# Designing a minibinder against an HTH arsR-type domain-containing protein

The site on this HTH arsR-type domain-containing protein posed a problem of mixed chemistry. Acidic side chains, lysines and exposed backbone lay beside a small leucine patch, so a binder had to pair with both kinds of charge while covering nonpolar surface.

Target sequence: MFHMEQKDYKTEIIIALLKGESHVREIAKNLSINHMMISRKIKELSDENIADYKEKGKNKVYFLKNTIEAKTHIFKAEQYKLIRILGKYPNLREIFEKIQKDKRIKMSLLFGSYAKGIAKPNSDIDVYIETSNKEIKKDTENINSSLSIKIGKYNKSNLLAKEIEKNHIIIKGVEEYYEKHRFFEQT

Starting minibinder, 66 residues: DLFARMLEMGRQARRMVRRAIEAGDGPAAERLERKREEIEELIEQADGMSPEELEALARRIEAILQ

Here is the predicted structure of the unmutated complex.
């Protein structure tokens, strides 16, 4: 029953498709994974009612569906991203636990060099908390001297939100993030 | 990317405060903390500014770090 898994390729494909619709060759190139492997896994996602495609010239262009299966797997993919970053930067564990346990905090995002995967030992830990309460900012900064907390309302047009959208990891509030940003949005 | 540079200047201010605290230099830590607070307040004002206004704001932040 036990066997070693190399990568969660289905989850990696979902993460790629969260950035926009794509075709197999592009996904395979971006993940540095065999084209046939991506083709097989994305077909599995289609059979599972998570992804679908449309024809664009000769190519199938895949996208994430607006289904309960897709929604559930997207939330799982967001948790997978969080697990990955905690594996790379174990020093984030205690910080994230305290943020998640704070009932005043409904949504929080990691951004900056840690979210990009290029943090150095002296890098600040850039965290966004959706709140207007400056006491939450102050209390949270006291968790660790490297924390840099930004607060406010999350509006996609804001300069800070645009910066966060470049690279982020959801610490808390996956449902709230998707409700405010693009959850179940149809183009 | 001008706003990203402003955020980096805020990060620099925070590192300077941290270094002063680690060195046990209370007076320097207090001076730098006031600069950091001012820089963060200025960054919060950036939203809705024109590119010309943002450039002026970035110059103000840079001057505070000096």
């Amino acid at each position: 029953m036990f066997h070693m898994e190399q990568k969660d390729y289905k989850t990696e494909i979902i993460i790629a498709l969260l950035k926009g619709e794509s075709h197999v060759r592009e996904i395979a190139k971006n993940l540095s994974i065999n084209h046939m492997m991506i083709s097989r896994k994305i077909k599995e996602l289609s059979d599972e009612n998570i992804a679908d495609y449309k024809e664009k010239g000769k190519n199938k262009v895949y996208f994430l569906k607006n289904t309960i299966e897709a929604k559930t797997h997207i939330f799982k993919a967001e948790q997978y991203k969080l697990i990955r970053i905690l594996g790379k930067y174990p020093n984030l564990r205690e910080i994230f636990e305290k943020i998640q346990k704070d009932k005043r905090i409904k949504m929080s995002l990691l951004f900056g060099s840690y979210a990009k995967g290029i943090a150095k030992p002296n890098s600040d830990i850039d965290v966004y908390i959706e709140t207007s309460n400056k006491e939450i900012k102050k209390d949270t900064e006291n968790i660790n001297s490297s924390l840099s907390i930004k607060i406010g309302k999350y509006n996609k047009s804001n300069l800070l939100a645009k910066e966060i959208e470049k690279n982020h990891i959801i610490i808390k509030g996956v449902e709230e993030y998707y409700e405010k940003h693009r959850f179940f949005e149809q183009t | 990317d001008l706003f990203a540079r402003m955020l980096e200047m805020g990060r620099q201010a925070r590192r300077m405060v941290r270094r002063a605290i680690e060195a046990g230099d209370g007076p320097a830590a207090e001076r730098l903390e006031r600069k950091r607070e001012e820089i963060e307040e200025l960054i919060e004002q950036a939203d809705g500014m024109s590119p010309e206004e943002l450039e002026a704001l970035a110059r103000r932040i840079e001057a505070i770090l000096q």

All structures were predicted, and all binding changes were computed from them rather than measured.

In the starting design, R11, R14 and R18 on the binder's first helix formed salt bridges with target D126, E141 and D124, respectively. Binder F3, D47 and L54 gathered around target L159, while binder D1 and E40 paired with target K166 and K137. Each trial modified the parent, meaning the best design so far.

## Trial 1

With R5E, G10Q and E22A, the binder was predicted to hold the target far more firmly. All three sat in helix 1, where positions 5 and 22 made no stable target contact before or after. Glutamine at position 10 added a hydrogen bond to target K150, which glycine had not reached. That bond plausibly helped, though it was not tested alone. This variant became the parent.

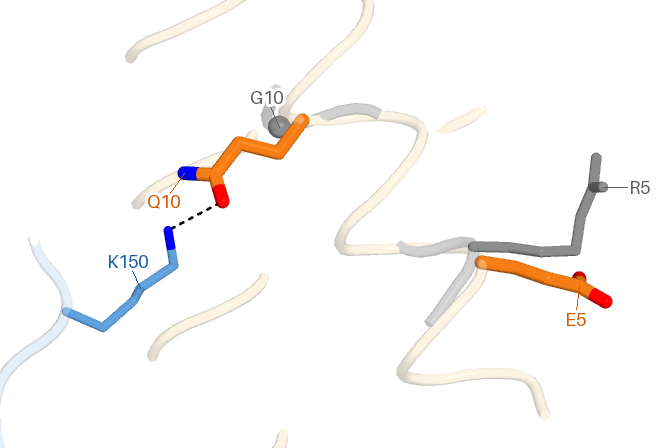
G10Q and R5E near target K150, with old side chains gray, new ones orange and target residues blue. In every panel, a dashed line is a polar contact in that particular model; some don't hold up in repeat predictions, and the text doesn't count them.

## Trial 2

With F3D, R11E and E40V, computed binding came out far weaker than for the parent. Binder F3 had covered target L159 and L160, while R11 and E40 had paired with target D126 and K137. The variant could not be placed reliably, but carboxylates facing leucines and an aspartate would probably be unfavorable.

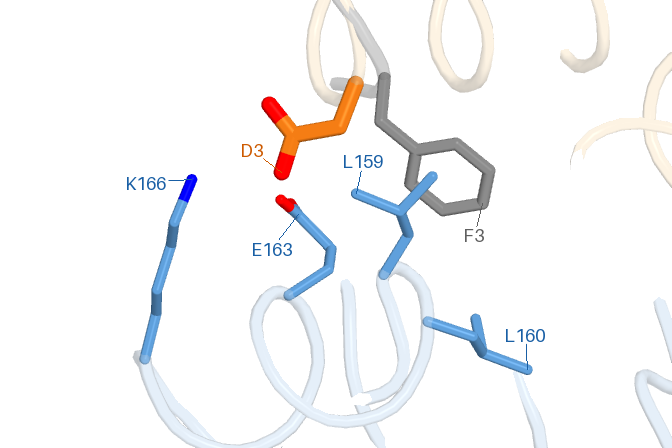
F3D laid onto the parent's pose, beside target L159, L160, E163 and K166.

## Trial 3

Relative to the parent, R14K, R19K, D47E and L54F made a far poorer predicted binder. In the parent, R14 bridged to target D124 and hydrogen-bonded to the L147 backbone, D47 and L54 met target L159, and R19 had no lasting partner. No dependable pose emerged. Since every charge was preserved, side-chain shape and reach probably mattered.

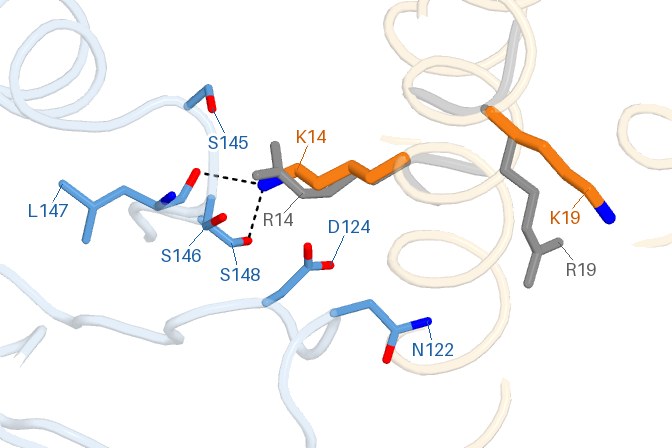
R14K and R19K, with target N122, D124 and S145 through S148.

## Trial 4

With R15L, A46L and L54F, the modelled binder held the target far less firmly. R15 had lacked a stable contact, but A46 in helix 2 grazed target L159 and L54 in helix 3 rested against it. Larger side chains may have crowded that leucine, although the variant's placement was uncertain.

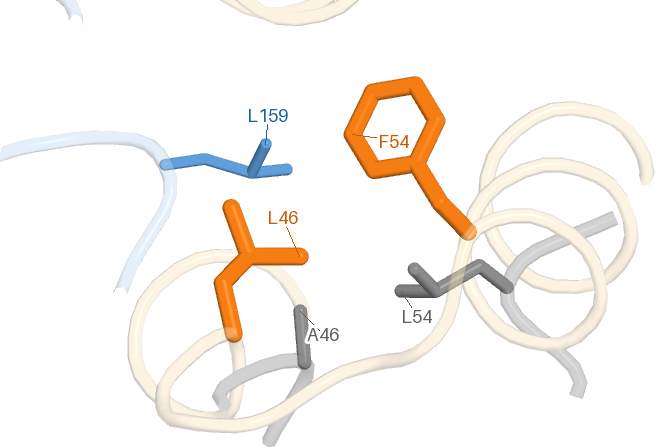
L54F and A46L around target L159.

## Trial 5

With A4Y, R11H and A46W, predicted binding came out far weaker than the parent's. Binder Y4 and W46 gained packing against target E163 and L160, and H11 lay against target D124. However, the salt bridge to target D126 became a hydrogen bond, and binder D1, L7 and R18 lost their contacts with target K166, E163 and N122. The added packing apparently could not compensate.

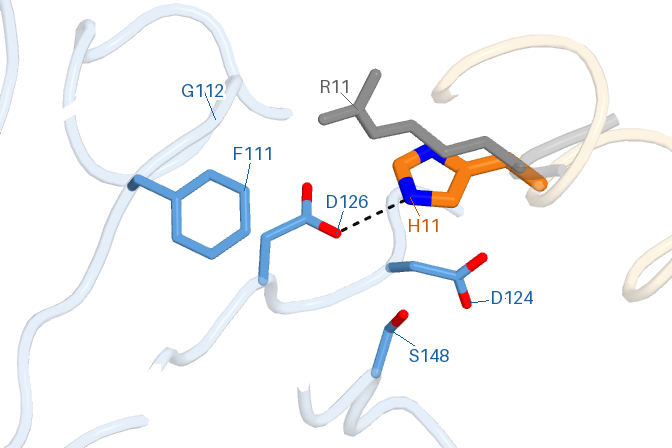
R11H among target F111, G112, D124, D126 and S148.

## Trial 6

Relative to the parent, M16R, E33K and A63R made a better predicted binder. These positions, one in each helix, had no persistent target contact in either design. The substitutions added positive charge, but the contacts did not explain the gain. All three were carried forward.

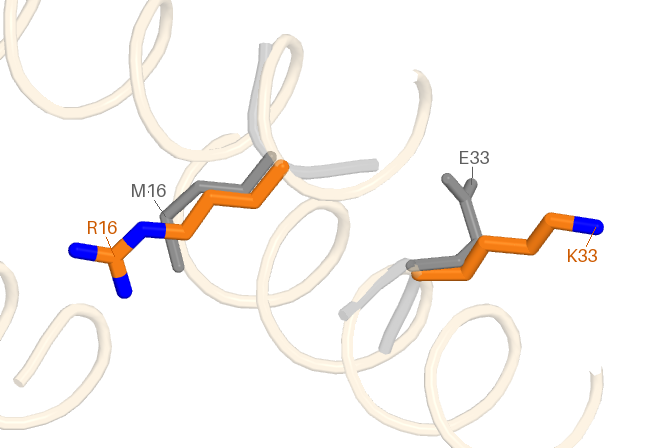
M16R and E33K, with no target residue close enough to draw.

## Trial 7

With R11K, R14K and L54A, the binder was expected to hold the target far less firmly. The arginines had engaged target D126, D124 and the L147 backbone, and L54 had touched target L159. No trustworthy pose was found. Lysine lacks arginine's broad hydrogen-bonding group and alanine offers little nonpolar surface, so both regions may have suffered.

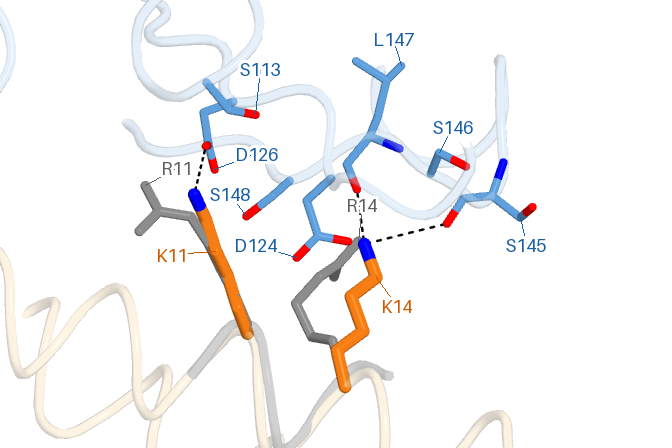
R14K and R11K near target D124, D126, L147 and S148.

## Trial 8

With A4N, R11F and R14T, modelled binding came out far below the parent's. A4 had only brushed target E163, whereas the arginines had supplied the positive charges facing target D126 and D124. Neutral replacements could not form those salt bridges, which may explain why the complex had no clear arrangement.

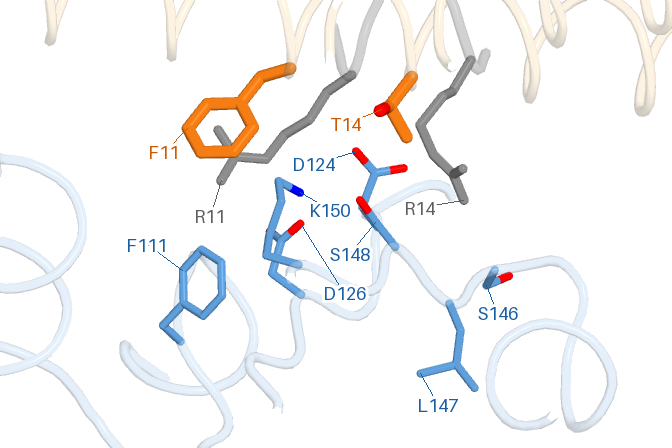
R14T and R11F near target F111, D124, D126 and S148.

## Trial 9

Relative to the parent, D1A, R11E, R15P and D47F gave a far poorer binder in the prediction. D1 and R11 had paired with target K166 and D126, and loop residue D47 had hydrogen-bonded to target N158 and the L159 backbone. The replacements were ill suited to these roles, and proline may also have distorted helix 1. The pose remained unresolved.

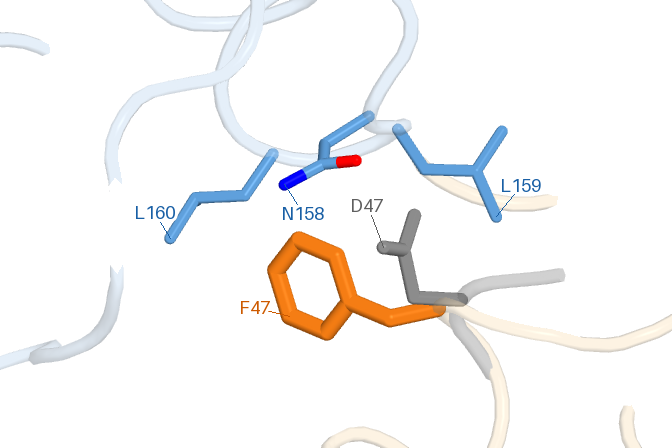
D47F laid onto the parent's pose, beside target N158, L159 and L160.

## Trial 10

With D1G, R14K and L54F, the predicted hold on the target was far looser. The original residues had contacted target K166, D124 and L159, respectively, and the variant had no reliable placement. R14K and L54F had also appeared together in trial 3, so their effects could not be separated.

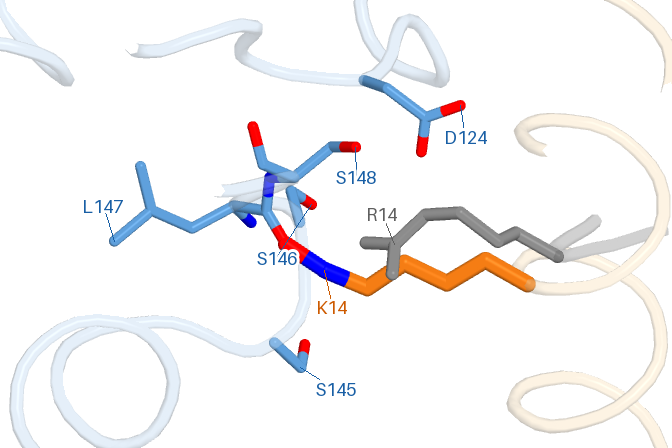
R14K beside target D124 and S145 through S148.

## Trial 11

With D1W, F3Y, R18S and D47T, computed binding came out far weaker than for the parent. Binder R18 had reached target D124 and the N122 backbone, a span probably too long for serine. The other substitutions removed acids near target K166 and N158 and added a hydroxyl by the leucine patch. No convincing pose resulted.

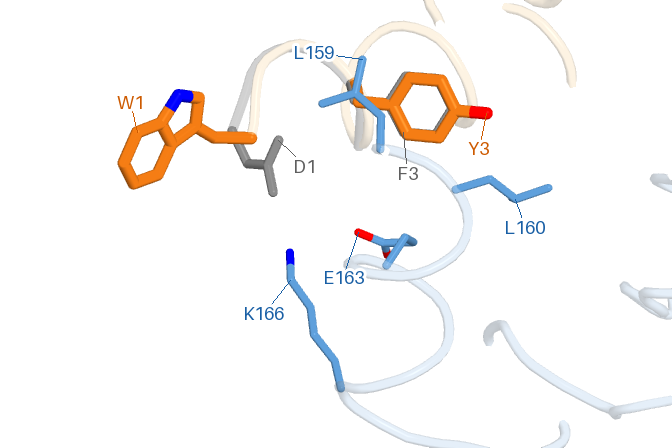
F3Y and D1W laid onto the parent's pose, near target L159, L160, E163 and K166.

## Trial 12

Relative to the parent, L7Y, R11K, R14N and A46I made a far poorer modelled binder. L7 had leaned on target E163, and A46 had skimmed target L159. Extra bulk there, or poorer pairing of positions 11 and 14 with the target aspartates, could have been responsible, but the bound geometry was too uncertain to tell.

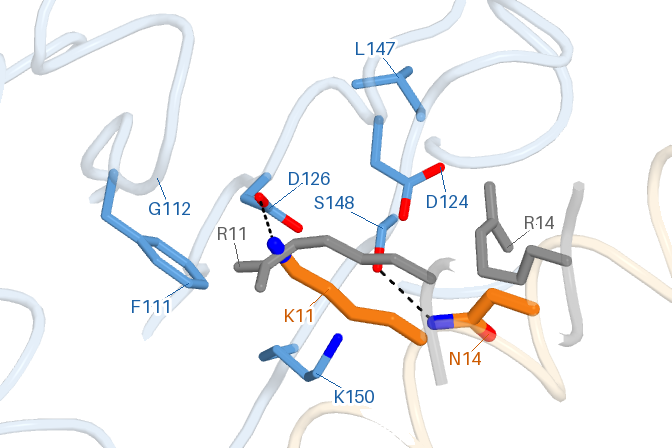
R14N and R11K near target D124, D126, L147 and K150.

## Trial 13

With M9L, A28E, R36V and A58V, the binder was predicted to hold the target more firmly. None of these helical positions contacted the target consistently, before or after. Elsewhere, binder F3 gained packing against target E163, while binder E40 gained a salt bridge to target K150 and no longer sat close to the like-charged E141. The benefit therefore seemed indirect, perhaps through adjusted helix packing. This variant became the parent.

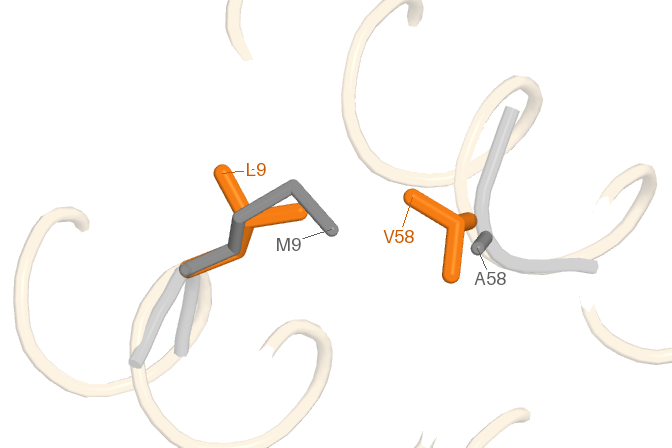
M9L and A58V, with no target residue near enough to show.

## Trial 14

With L2E, Q10G, A13Q and V36A, predicted binding came out weaker than the parent's. Returning position 10 to glycine removed the hydrogen bond to target K150, while the other positions had no stable partners in either design. This supported a role for Q10, although glycine's flexibility in a helix or the accompanying substitutions could also have contributed.

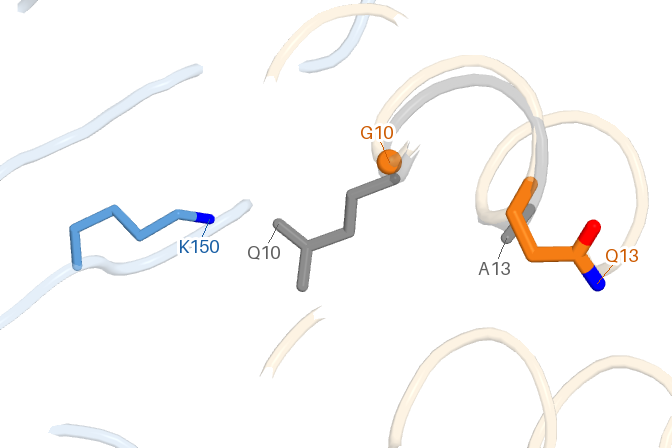
Q10G and A13Q near target K150.

## Trial 15

Relative to the parent, R11N, R14E, R18K and E40D made a far poorer predicted binder. The binder shifted on the target: N11 hydrogen-bonded to target D124, D126 and K150, and E14 paired with target K137 and K150 but approached the acidic E141. Binder K18 reached the target L147 backbone, R15 bridged to target D124, and D40 lost contact. This rearranged network apparently did not make up for the original salt bridges.

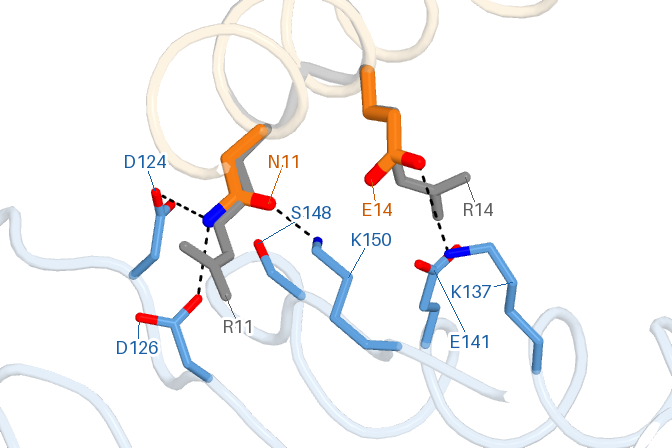
R14E and R11N, with the parent laid onto the new pose, near target D124, D126, K137, E141 and K150.

## Trial 16

With L7Q, R18H and A46M, the computed hold on the target was far weaker. Histidine, shorter than arginine and mostly neutral, was unlikely to preserve R18's links to target D124 and N122. Contacts with target E163 and L159 may also have suffered from the other substitutions, but no secure pose was available to check.

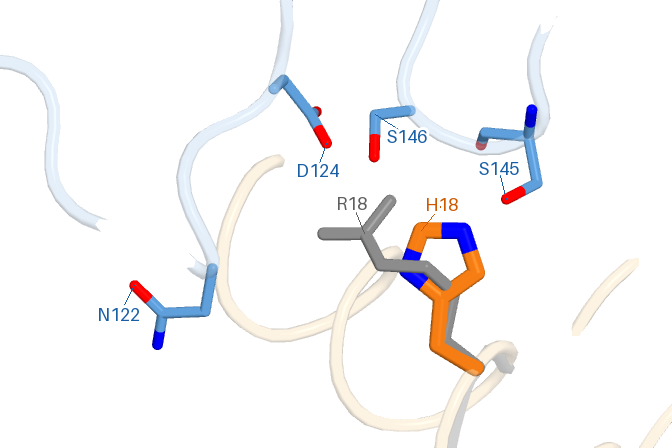
R18H laid onto the parent's pose, near target N122, D124, S145 and S146.

## Trial 17

With A4Q, L7K and R14F, modelled binding came out far weaker than for the parent. Phenylalanine could not reproduce R14's polar bonds to target D124 and L147. Lysine at position 7 might have been expected to suit nearby target E163, but the variant lacked a credible pose and no such benefit was evident.

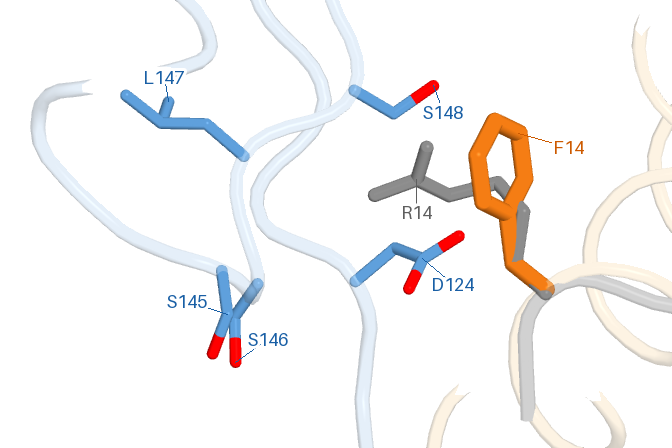
R14F laid onto the parent's pose, beside target D124 and S145 through S148.

## Trial 18

Relative to the parent, L7N, R15L and D47Y were predicted to make a far poorer binder. L7 and R15 had rested against target E163 and N122, and D47 had hydrogen-bonded to the target L159 backbone. A bulky tyrosine probably fitted poorly where a compact carboxylate had sat, though the variant's placement was doubtful.

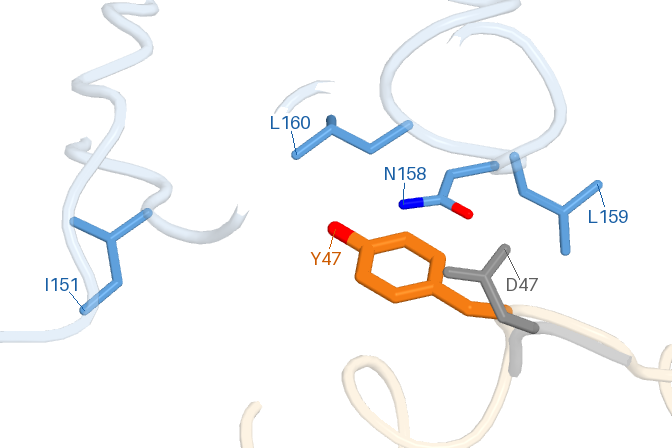
D47Y laid onto the parent's pose, near target I151, N158, L159 and L160.

## The final design and what the target wants

The best design came from trial 13 and was predicted to bind far better than the start, with a confidently modelled interface. It carried R5E, M9L, G10Q, M16R, E22A, A28E, E33K, R36V, A58V and A63R.

Final sequence: DLFAEMLELQRQARRRVRRAIAAGDGPEAERLKRKVEEIEELIEQADGMSPEELEALVRRIERILQ

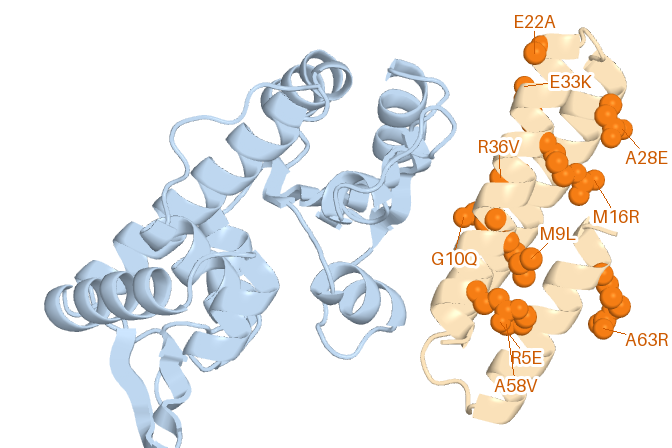
The final complex, with the target pale blue, the binder pale orange and side chains changed from the start as orange spheres.

The predictions favored arginines along helix 1: R11 for target D126, and R14 and R18 for target D124 and nearby backbone. For the target's lysines, they favored a hydrogen-bonding Q10 at K150, an acidic E40 at K137 and K150, and an acidic D1 at K166. Around target L159, L160 and E163, they favored nonpolar F3, L7 and L54, a small A46, and a short carboxylate, D47, against the backbone.

The changes to avoid were replacing the interface arginines, even with lysine, and adding bulk or new charge around the leucine patch. Because substitutions always came in groups, these preferences remained inferences. Every predicted gain kept the existing contact residues and changed only positions that had not been steadily engaging the target.